# Designing a minibinder for a DUF4242 domain-containing protein

The target is a DUF4242 domain-containing protein from Alphaproteobacteria.

Target sequence: MGEGSEMKHFMCTHSYLSGDAKENVVNELRESTDRDFFEFYQSDKARVLQHWAGKDEFFFCHWEAESADDIHELLSKAGADDVIITLANEMQRYITSHNIEDKKLVIPEDE

Starting binder sequence: HRERRRERRRERILEKYFELKGQFEKKFPGEESEELDRIFEIMYEFIDNDQYEDLEELKERVERLAEENPELEEQLQYIAKIMKMLLFADKQFQ

Predicted structure:
């Protein structure tokens, strides 16, 4: 019985490639809802769970994915790589007050 | 133990360097440029030797090269963004 791949969690850092790229994305976002955003950025192997954008250069997403490559593949197919660059950092401890599972906390191996 | 922490930090930044370089290669497939290859080699050397002030200076030089070289402007701007992300990642570990 083949095991399904375990989902991992990533903190992704993004930056727009140019001011023009940013303007194009922002114009599309003005017509989008949170439902549109999350339905768009998903596949069988990767999906965005949270998104944070402020006024500074970098913005961030929390992803659930089988691998960082699956995140990059989805972003490439979605055309996001034409306007942003992405660095995916795997996070071994992910907890949220929204879904408490009462499990022991994971301690990343380097600690 | 200071040497061990420095080595782990360097390794993590180098992993990010290769991740971002891979994205560059996917966006600009089949590009063979000795100039671009040399810039990536210098970036690697600066990261490997903890020379982040030099990496910042390289980023600024590459930004100027992009303005002066329309044929490579897009590639050079992308590389400058890579360096900006690596410099940002470095600050996260300070």
């Amino acid at each position: 019985m083949g095991e399904g791949s375990e989902m991992k969690h990533f903190m992704c850092t993004h930056s727009y490639l140019s001011g023009d790229a940013k303007e194009n994305v922002v114009n599309e976002l003005r017509e989008s809802t949170d439902r549109d955003f999350f339905e768009f950025y998903q596949s069988d192997k990767a999906r965005v769970l949270q998104h944070w954008a402020g006024k500074d250069e970098f913005f961030f997403c929390h992803w659930e994915a089988e691998s960082a490559d699956d995140i990059h593949e989805l972003l490439s197919k979605a055309g996001a790589d034409d306007v942003i660059i992405t660095l995916a950092n795997e996070m071994q401890r992910y907890i949220t007050s929204h879904n408490i599972e009462d499990k022991k906390l994971v301690i990343p191996e380097d600690e | 133990h200071r040497e061990r922490r420095r080595e782990r930090r360097r390794e993590r930044i180098l992993e990010k360097y290769f991740e971002l370089k891979g994205q560059f290669e996917k966006k600009f497939p089949g590009e063979e440029s000795e100039e671009l290859d040399r810039i990536f080699e210098i970036m690697y050397e600066f990261i490997d030797n903890d020379q982040y002030e030099d990496l910042e200076e390289l980023k600024e030089r590459v930004e100027r090269l992009a303005e002066e070289n329309p044929e490579l402007e897009e590639q050079l701007q992308y590389i400058a963004k890579i360096m900006k992300m690596l410099l940002f990642a470095d600050k996260q570990f300070q």

All structures and effects on binding described here are computed predictions, not measurements.

## The helices facing the target's strands

Binder Gln23 touches target His72 and hydrogen-bonds to the Thr86 backbone. Binder Met85 lies against target Thr13, Phe58, Ile85 and Leu87, and binder Phe88 against target Thr13, Phe58 and Phe60. What does Q23K+M85F+F88Y do?

It is predicted to bind far worse, so the starting sequence remains the working design. Lys23 trades the backbone bond for a salt bridge to target Asp81, and Phe85 spreads across more of the strands, but Tyr88 only grazes its partners. The added bulk may disturb the seating of binder helix 4, though no single mutation can be blamed.

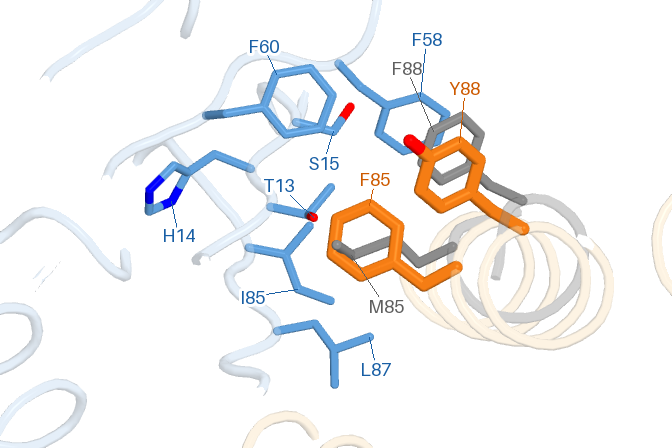
M85F and F88Y near target Thr13, Phe58, Phe60 and Leu87, with old side chains gray, new ones orange and target residues blue. These views use one predicted model apiece and draw its polar contacts as dashes; some don't hold up in repeat predictions, and the text doesn't count them.

On binder helix 1, Lys16 rests on target Leu87 and hydrogen-bonds to Asn89. How does K16Y fare?

The mutation is predicted to be tolerated, without a gain, and is not kept. Tyr16 preserves these interactions and also leans on target Asn89, so it probably just does the lysine's job.

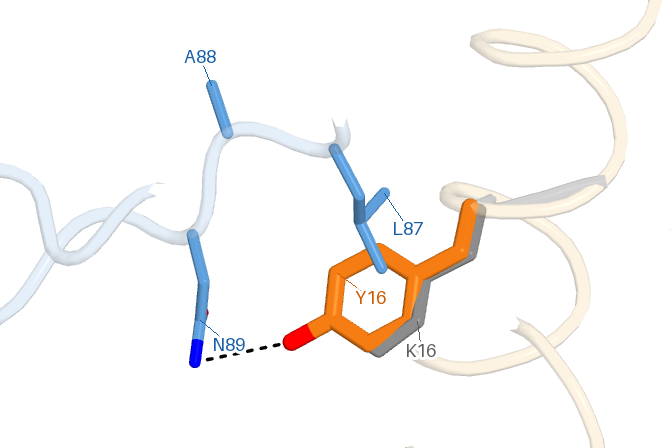
K16Y beside target Leu87, Ala88 and Asn89.

What happens when F88W enlarges the binder ring that meets target Thr13, Phe58 and Phe60?

Predicted binding is about the same, and Phe88 stays. Tryptophan covers the same residues, suggesting that this aromatic patch has room for a larger ring but does not reward it.

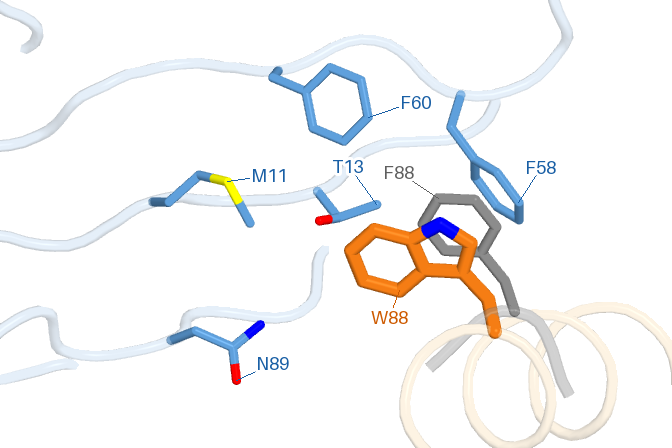
F88W among target Met11, Thr13, Phe58, Phe60 and Asn89.

Binder Lys84 forms a salt bridge with target Glu57, while binder Phe24 and Gln77 have no lasting contact with the target. What follows from F24R+Q77T+K84L?

This step is predicted to be damaging and is dropped. Leu84 exchanges the salt bridge for contact with target Phe58, Thr77 brushes target Leu17, and Arg24 finds no partner. Binder Lys81 also loses its hydrogen bond to target Ser15 and its contact with Ile85. Replacing a phenylalanine with a charged residue might unsettle the binder's own packing, but the effects cannot be separated here.

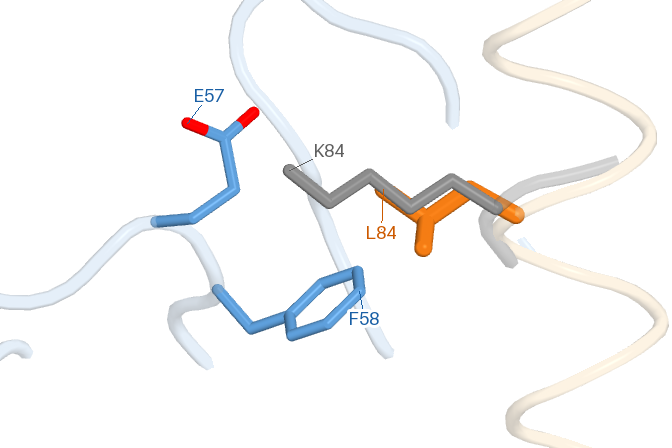
K84L next to target Glu57 and Phe58.

## Helix 1 and the polar contacts

Binder Ile13 makes no sustained contact with the target. What is the effect of I13Q?

It is predicted to be advantageous and enters the working design. Gln13 stays off the target too, but binder Arg8 now hydrogen-bonds to the backbone of target Asp110, and binder Phe93 reaches target Asn89 and Met91. Binder Lys81 leaves target Ile85. A subtle shift of the helices is possible, but no direct contact explains the gain.

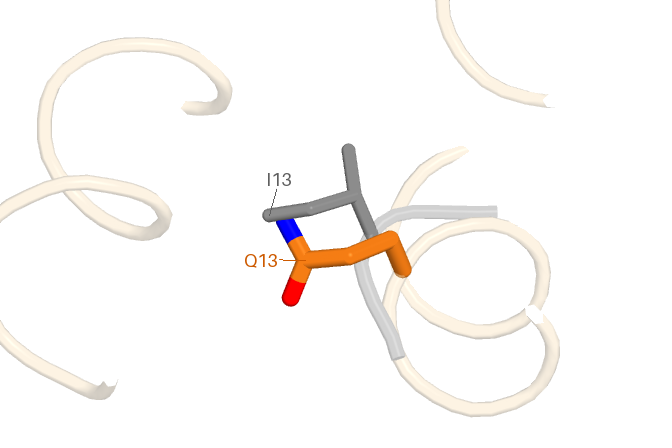
I13Q, with no target residue close enough to be drawn.

Binder Lys16 now touches target Leu87, and Gln23 still meets target His72 and Thr86. Binder Lys81 hydrogen-bonds to target Ser15 and the Tyr16 backbone and pairs with Glu57. How does K16P+Q23R+K81R compare?

The variant is predicted to bind worse and is set aside. Arg81 retains the lysine's polar bonds, Pro16 still touches target Leu87, and Arg23 swaps its backbone bond for a salt bridge with target Asp81. Proline, which cannot donate a backbone hydrogen bond within a helix, is a plausible cause, though it is not tested alone.

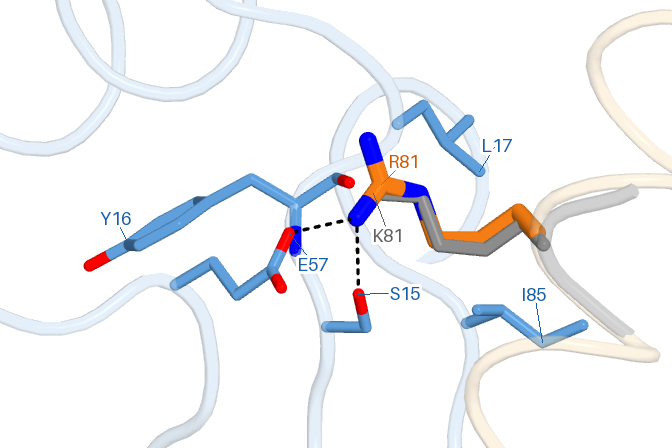
K81R with target Ser15, Tyr16, Leu17, Glu57 and Ile85.

Binder Glu19 hydrogen-bonds to target His72 and the Ala88 backbone and, like binder Lys16, touches target Leu87. Binder Lys84 pairs with target Glu57 and now also meets Phe58. What does K16N+E19Q+K84L bring?

Better binding is predicted, and all three mutations are carried forward. Asn16 hydrogen-bonds to target Asn89, Gln19 keeps its hydrogen bonds and settles against target Ala88, and Leu84 rests on target Phe58. Glutamine's amide can both donate and accept hydrogen bonds, which may suit an exposed strand backbone. K84L also appeared in a step predicted to be damaging, so the credit belongs to the combination.

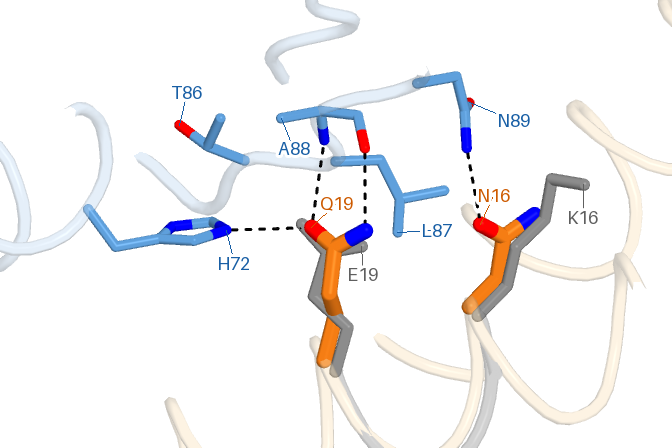
E19Q and K16N along target His72, Leu87, Ala88 and Asn89.

## The end of helix 4

Binder Phe88 still spans target Thr13, Phe58 and Phe60. What comes of F88I?

The mutation is predicted to be damaging, and the phenylalanine is retained. Ile88 reaches only target Phe58, which binder Leu84 no longer touches. Since tryptophan was tolerated, this position seems to need the reach of a broad ring as well as hydrophobicity.

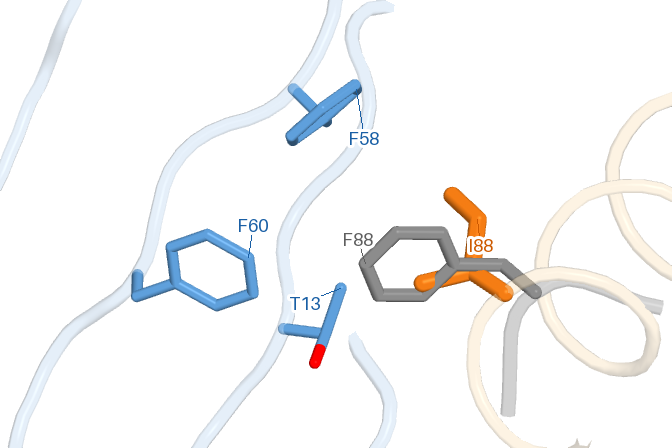
F88I opposite target Thr13, Phe58 and Phe60.

On either side of that ring, binder Leu84 touches target Phe58, and binder Phe93 covers target Met11, Asn89 and Met91. How does L84V+F88L+F93Y turn out?

It is predicted to bind far worse and is discarded. Val84 and Tyr93 lose steady contact, and Leu88 merely skims target Thr13. The shorter side chains probably fail to reach the aromatic patch, while tyrosine's hydroxyl may fit poorly beside the target's methionines.

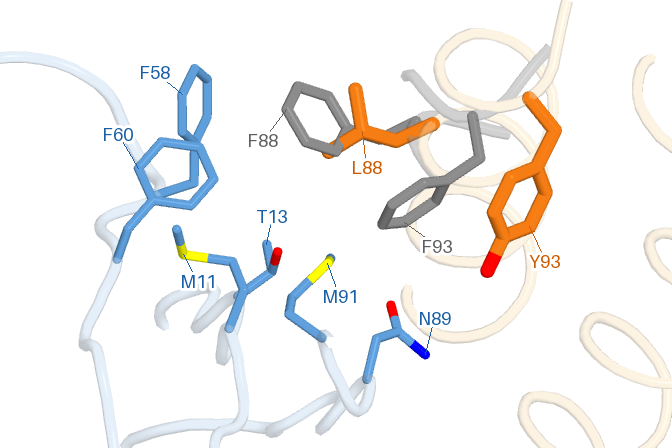
F88L and F93Y near target Met11, Thr13, Phe58, Phe60 and Met91.

Binder Met85 stretches from target Thr13 and Phe58 to Ile85, Thr86 and Leu87. What does M85I change?

The swap is predicted to be tolerated, with no advantage, so methionine stays. The new isoleucine touches only target Ile85 and Leu87. These may be the contacts that matter most here, although the contacts alone do not explain why the losses cost so little.

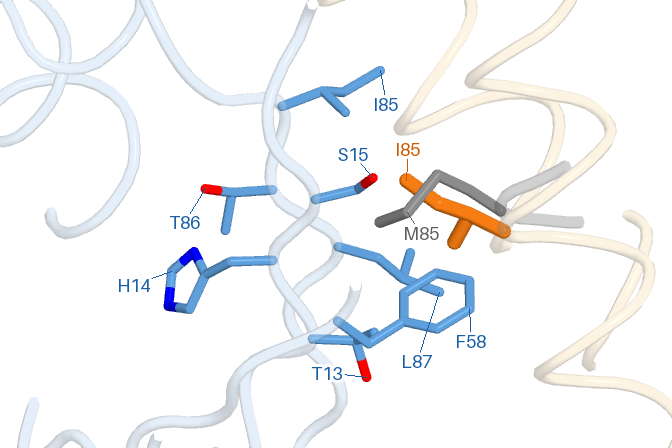
M85I amid target Thr13, Phe58, Ile85, Thr86 and Leu87.

Binder Gln92 has no regular partner on the target. What happens with Q92M?

The predicted effect is neutral, and the working design is unchanged. Met92 also fails to engage the target, so its extra hydrophobic surface presumably goes unused.

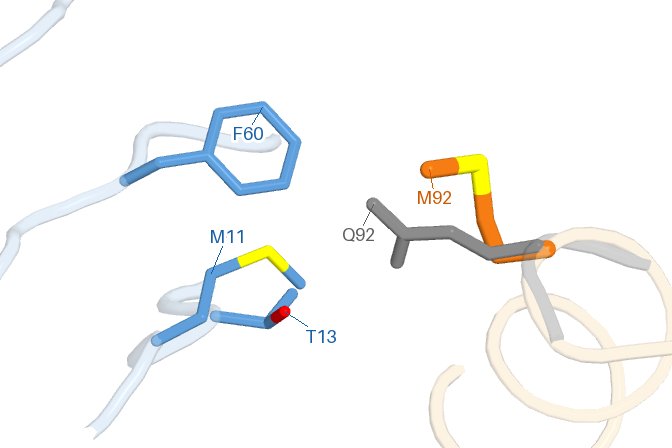
Q92M with target Met11, Thr13 and Phe60.

## Around target His72 and Ile85

By now, binder Gln23 holds only its hydrogen bond to the backbone of target Thr86. What is the result of Q23L?

This step is predicted to be advantageous, and Leu23 joins the working design. It gives up the hydrogen bond and lies against target His72, as binder Gln19 now does too. Binder Lys27 gains a hydrogen bond to the backbone of target Asp81. Leucine's fit against the histidine ring may seat this stretch of helix 1 more snugly.

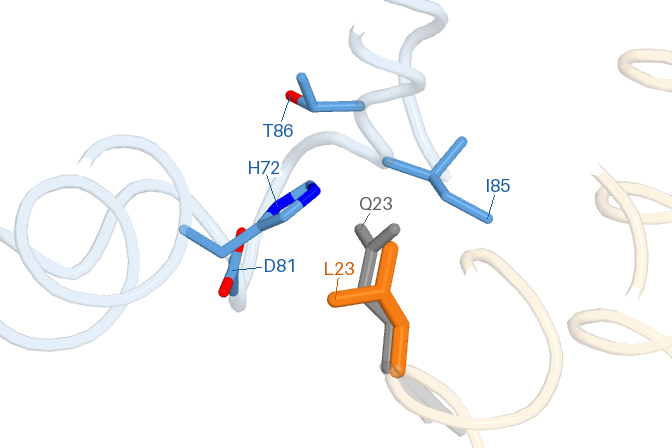
Q23L beside target His72, Asp81, Ile85 and Thr86.

Binder Leu20 covers target Ile85 and Leu87, and binder Tyr78 covers target Leu17 and Ile85. Binder Lys81 bonds to target Ser15, Tyr16 and Glu57. Where does L20E+Y78R+K81A lead?

Far worse binding is predicted, and the mutations are dropped. The binder cannot be placed reliably on the target, so its new contacts are unknown. Putting charges against a hydrophobic surface while removing the lysine's polar bonds is a likely explanation.

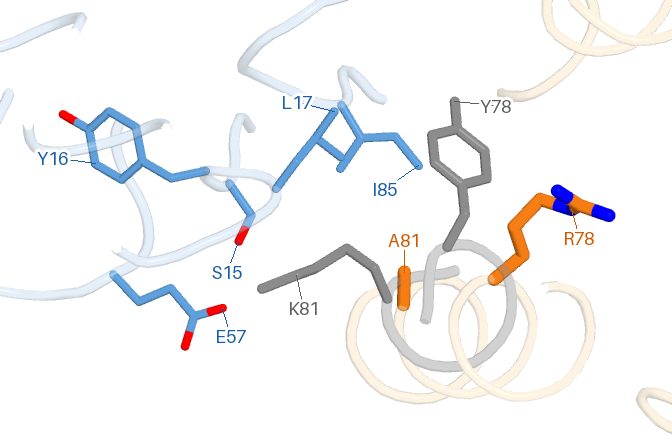
K81A and Y78R laid onto the earlier design's pose, near target Ser15, Tyr16, Leu17, Glu57 and Ile85.

Binder Arg12 has no steady partner at this stage, Leu23 touches target His72, and binder Tyr78 meets target Leu17 and Ile85. What about R12D+L23I+Y78F?

The combination is predicted to be severely damaging and is not adopted. Ile23 and Phe78 keep the same partners and Asp12 has none, so the contacts leave the result unexplained. Repulsion between Asp12 and the target's acidic tail is one possibility.

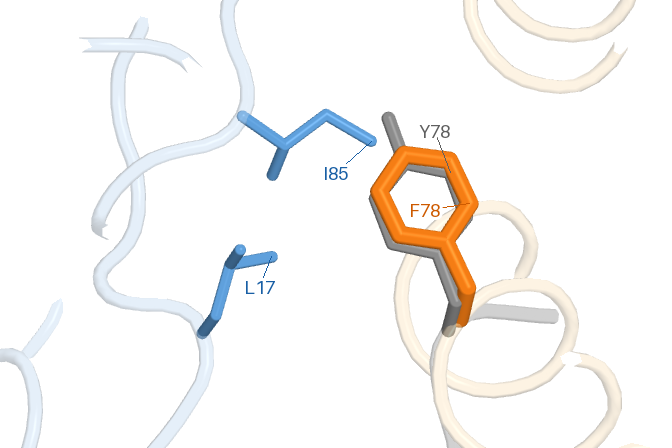
Y78F against target Leu17 and Ile85.

With binder Leu23 resting on target His72, how does L23F perform alone?

It is predicted to bind far worse, so leucine remains. Phe23 still touches the histidine, but binder Gln19 stops packing against it, and binder Lys27 loses its bond to target Asp81. The larger, rigid ring may push its neighbors out of position.

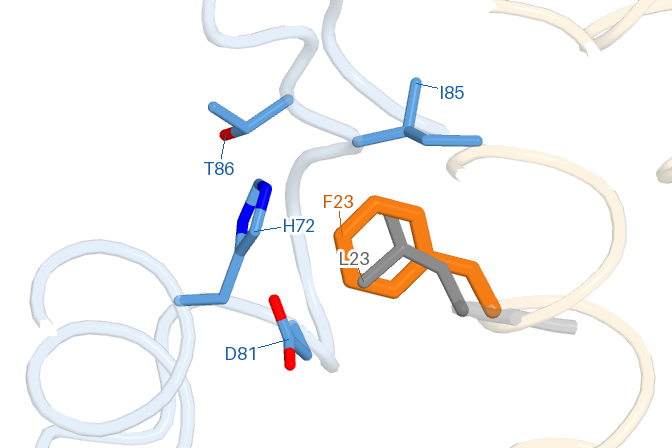
L23F near target His72, Asp81, Ile85 and Thr86.

Binder Leu20 sits on target Ile85 and Leu87, binder Leu23 on target His72, and binder Phe88 on the target's aromatic patch. What does L20R+L23F+F88M do?

This step is predicted to be highly damaging and is discarded. No dependable arrangement of the complex emerges. L23F was already harmful alone in the predictions, and a charge at binder position 20 and the loss of the ring at 88 probably add to the harm.

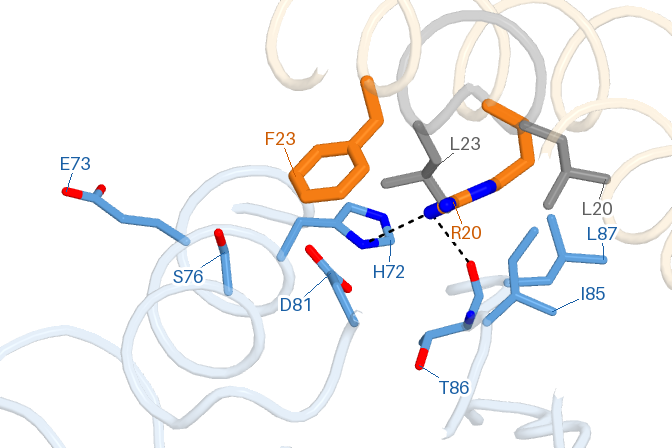
L20R and L23F with target His72, Asp81, Ile85 and Leu87.

## The whole interface

The best design carries I13Q+K16N+E19Q+Q23L+K84L. It is predicted to bind far better than the start, with a confidently modelled interface.

Final binder sequence: HRERRRERRRERQLENYFQLKGLFEKKFPGEESEELDRIFEIMYEFIDNDQYEDLEELKERVERLAEENPELEEQLQYIAKIMLMLLFADKQFQ

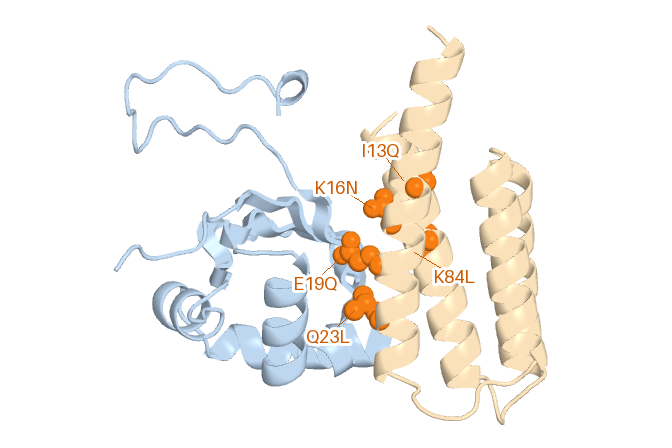
The final complex, with the target pale blue, the binder pale orange and side chains that differ from the start as orange spheres.

The predictions favor hydrophobic cover over the target's strands. On binder helix 4, that means phenylalanine or tryptophan at 88 for target Thr13, Phe58 and Phe60, and methionine or isoleucine at 85 for target Ile85 and Leu87. Binder Leu20, Tyr78, Leu84 and Phe93 extend this cover, and Lys81 bonds to target Ser15, Tyr16 and Glu57, though none of these positions was varied alone.

On helix 1, the predictions favor leucine at 23 against target His72 and glutamine at the non-contacting position 13. Amides at 16 and 19, adopted together with Leu84, supply hydrogen bonds to target Asn89, His72 and Ala88.

They disfavor phenylalanine at binder position 23 and a smaller aliphatic side chain at 88. On the weaker evidence of combined mutations, they also argue against charges at 20 and 78, proline within helix 1, and removing the polar bonds at 81.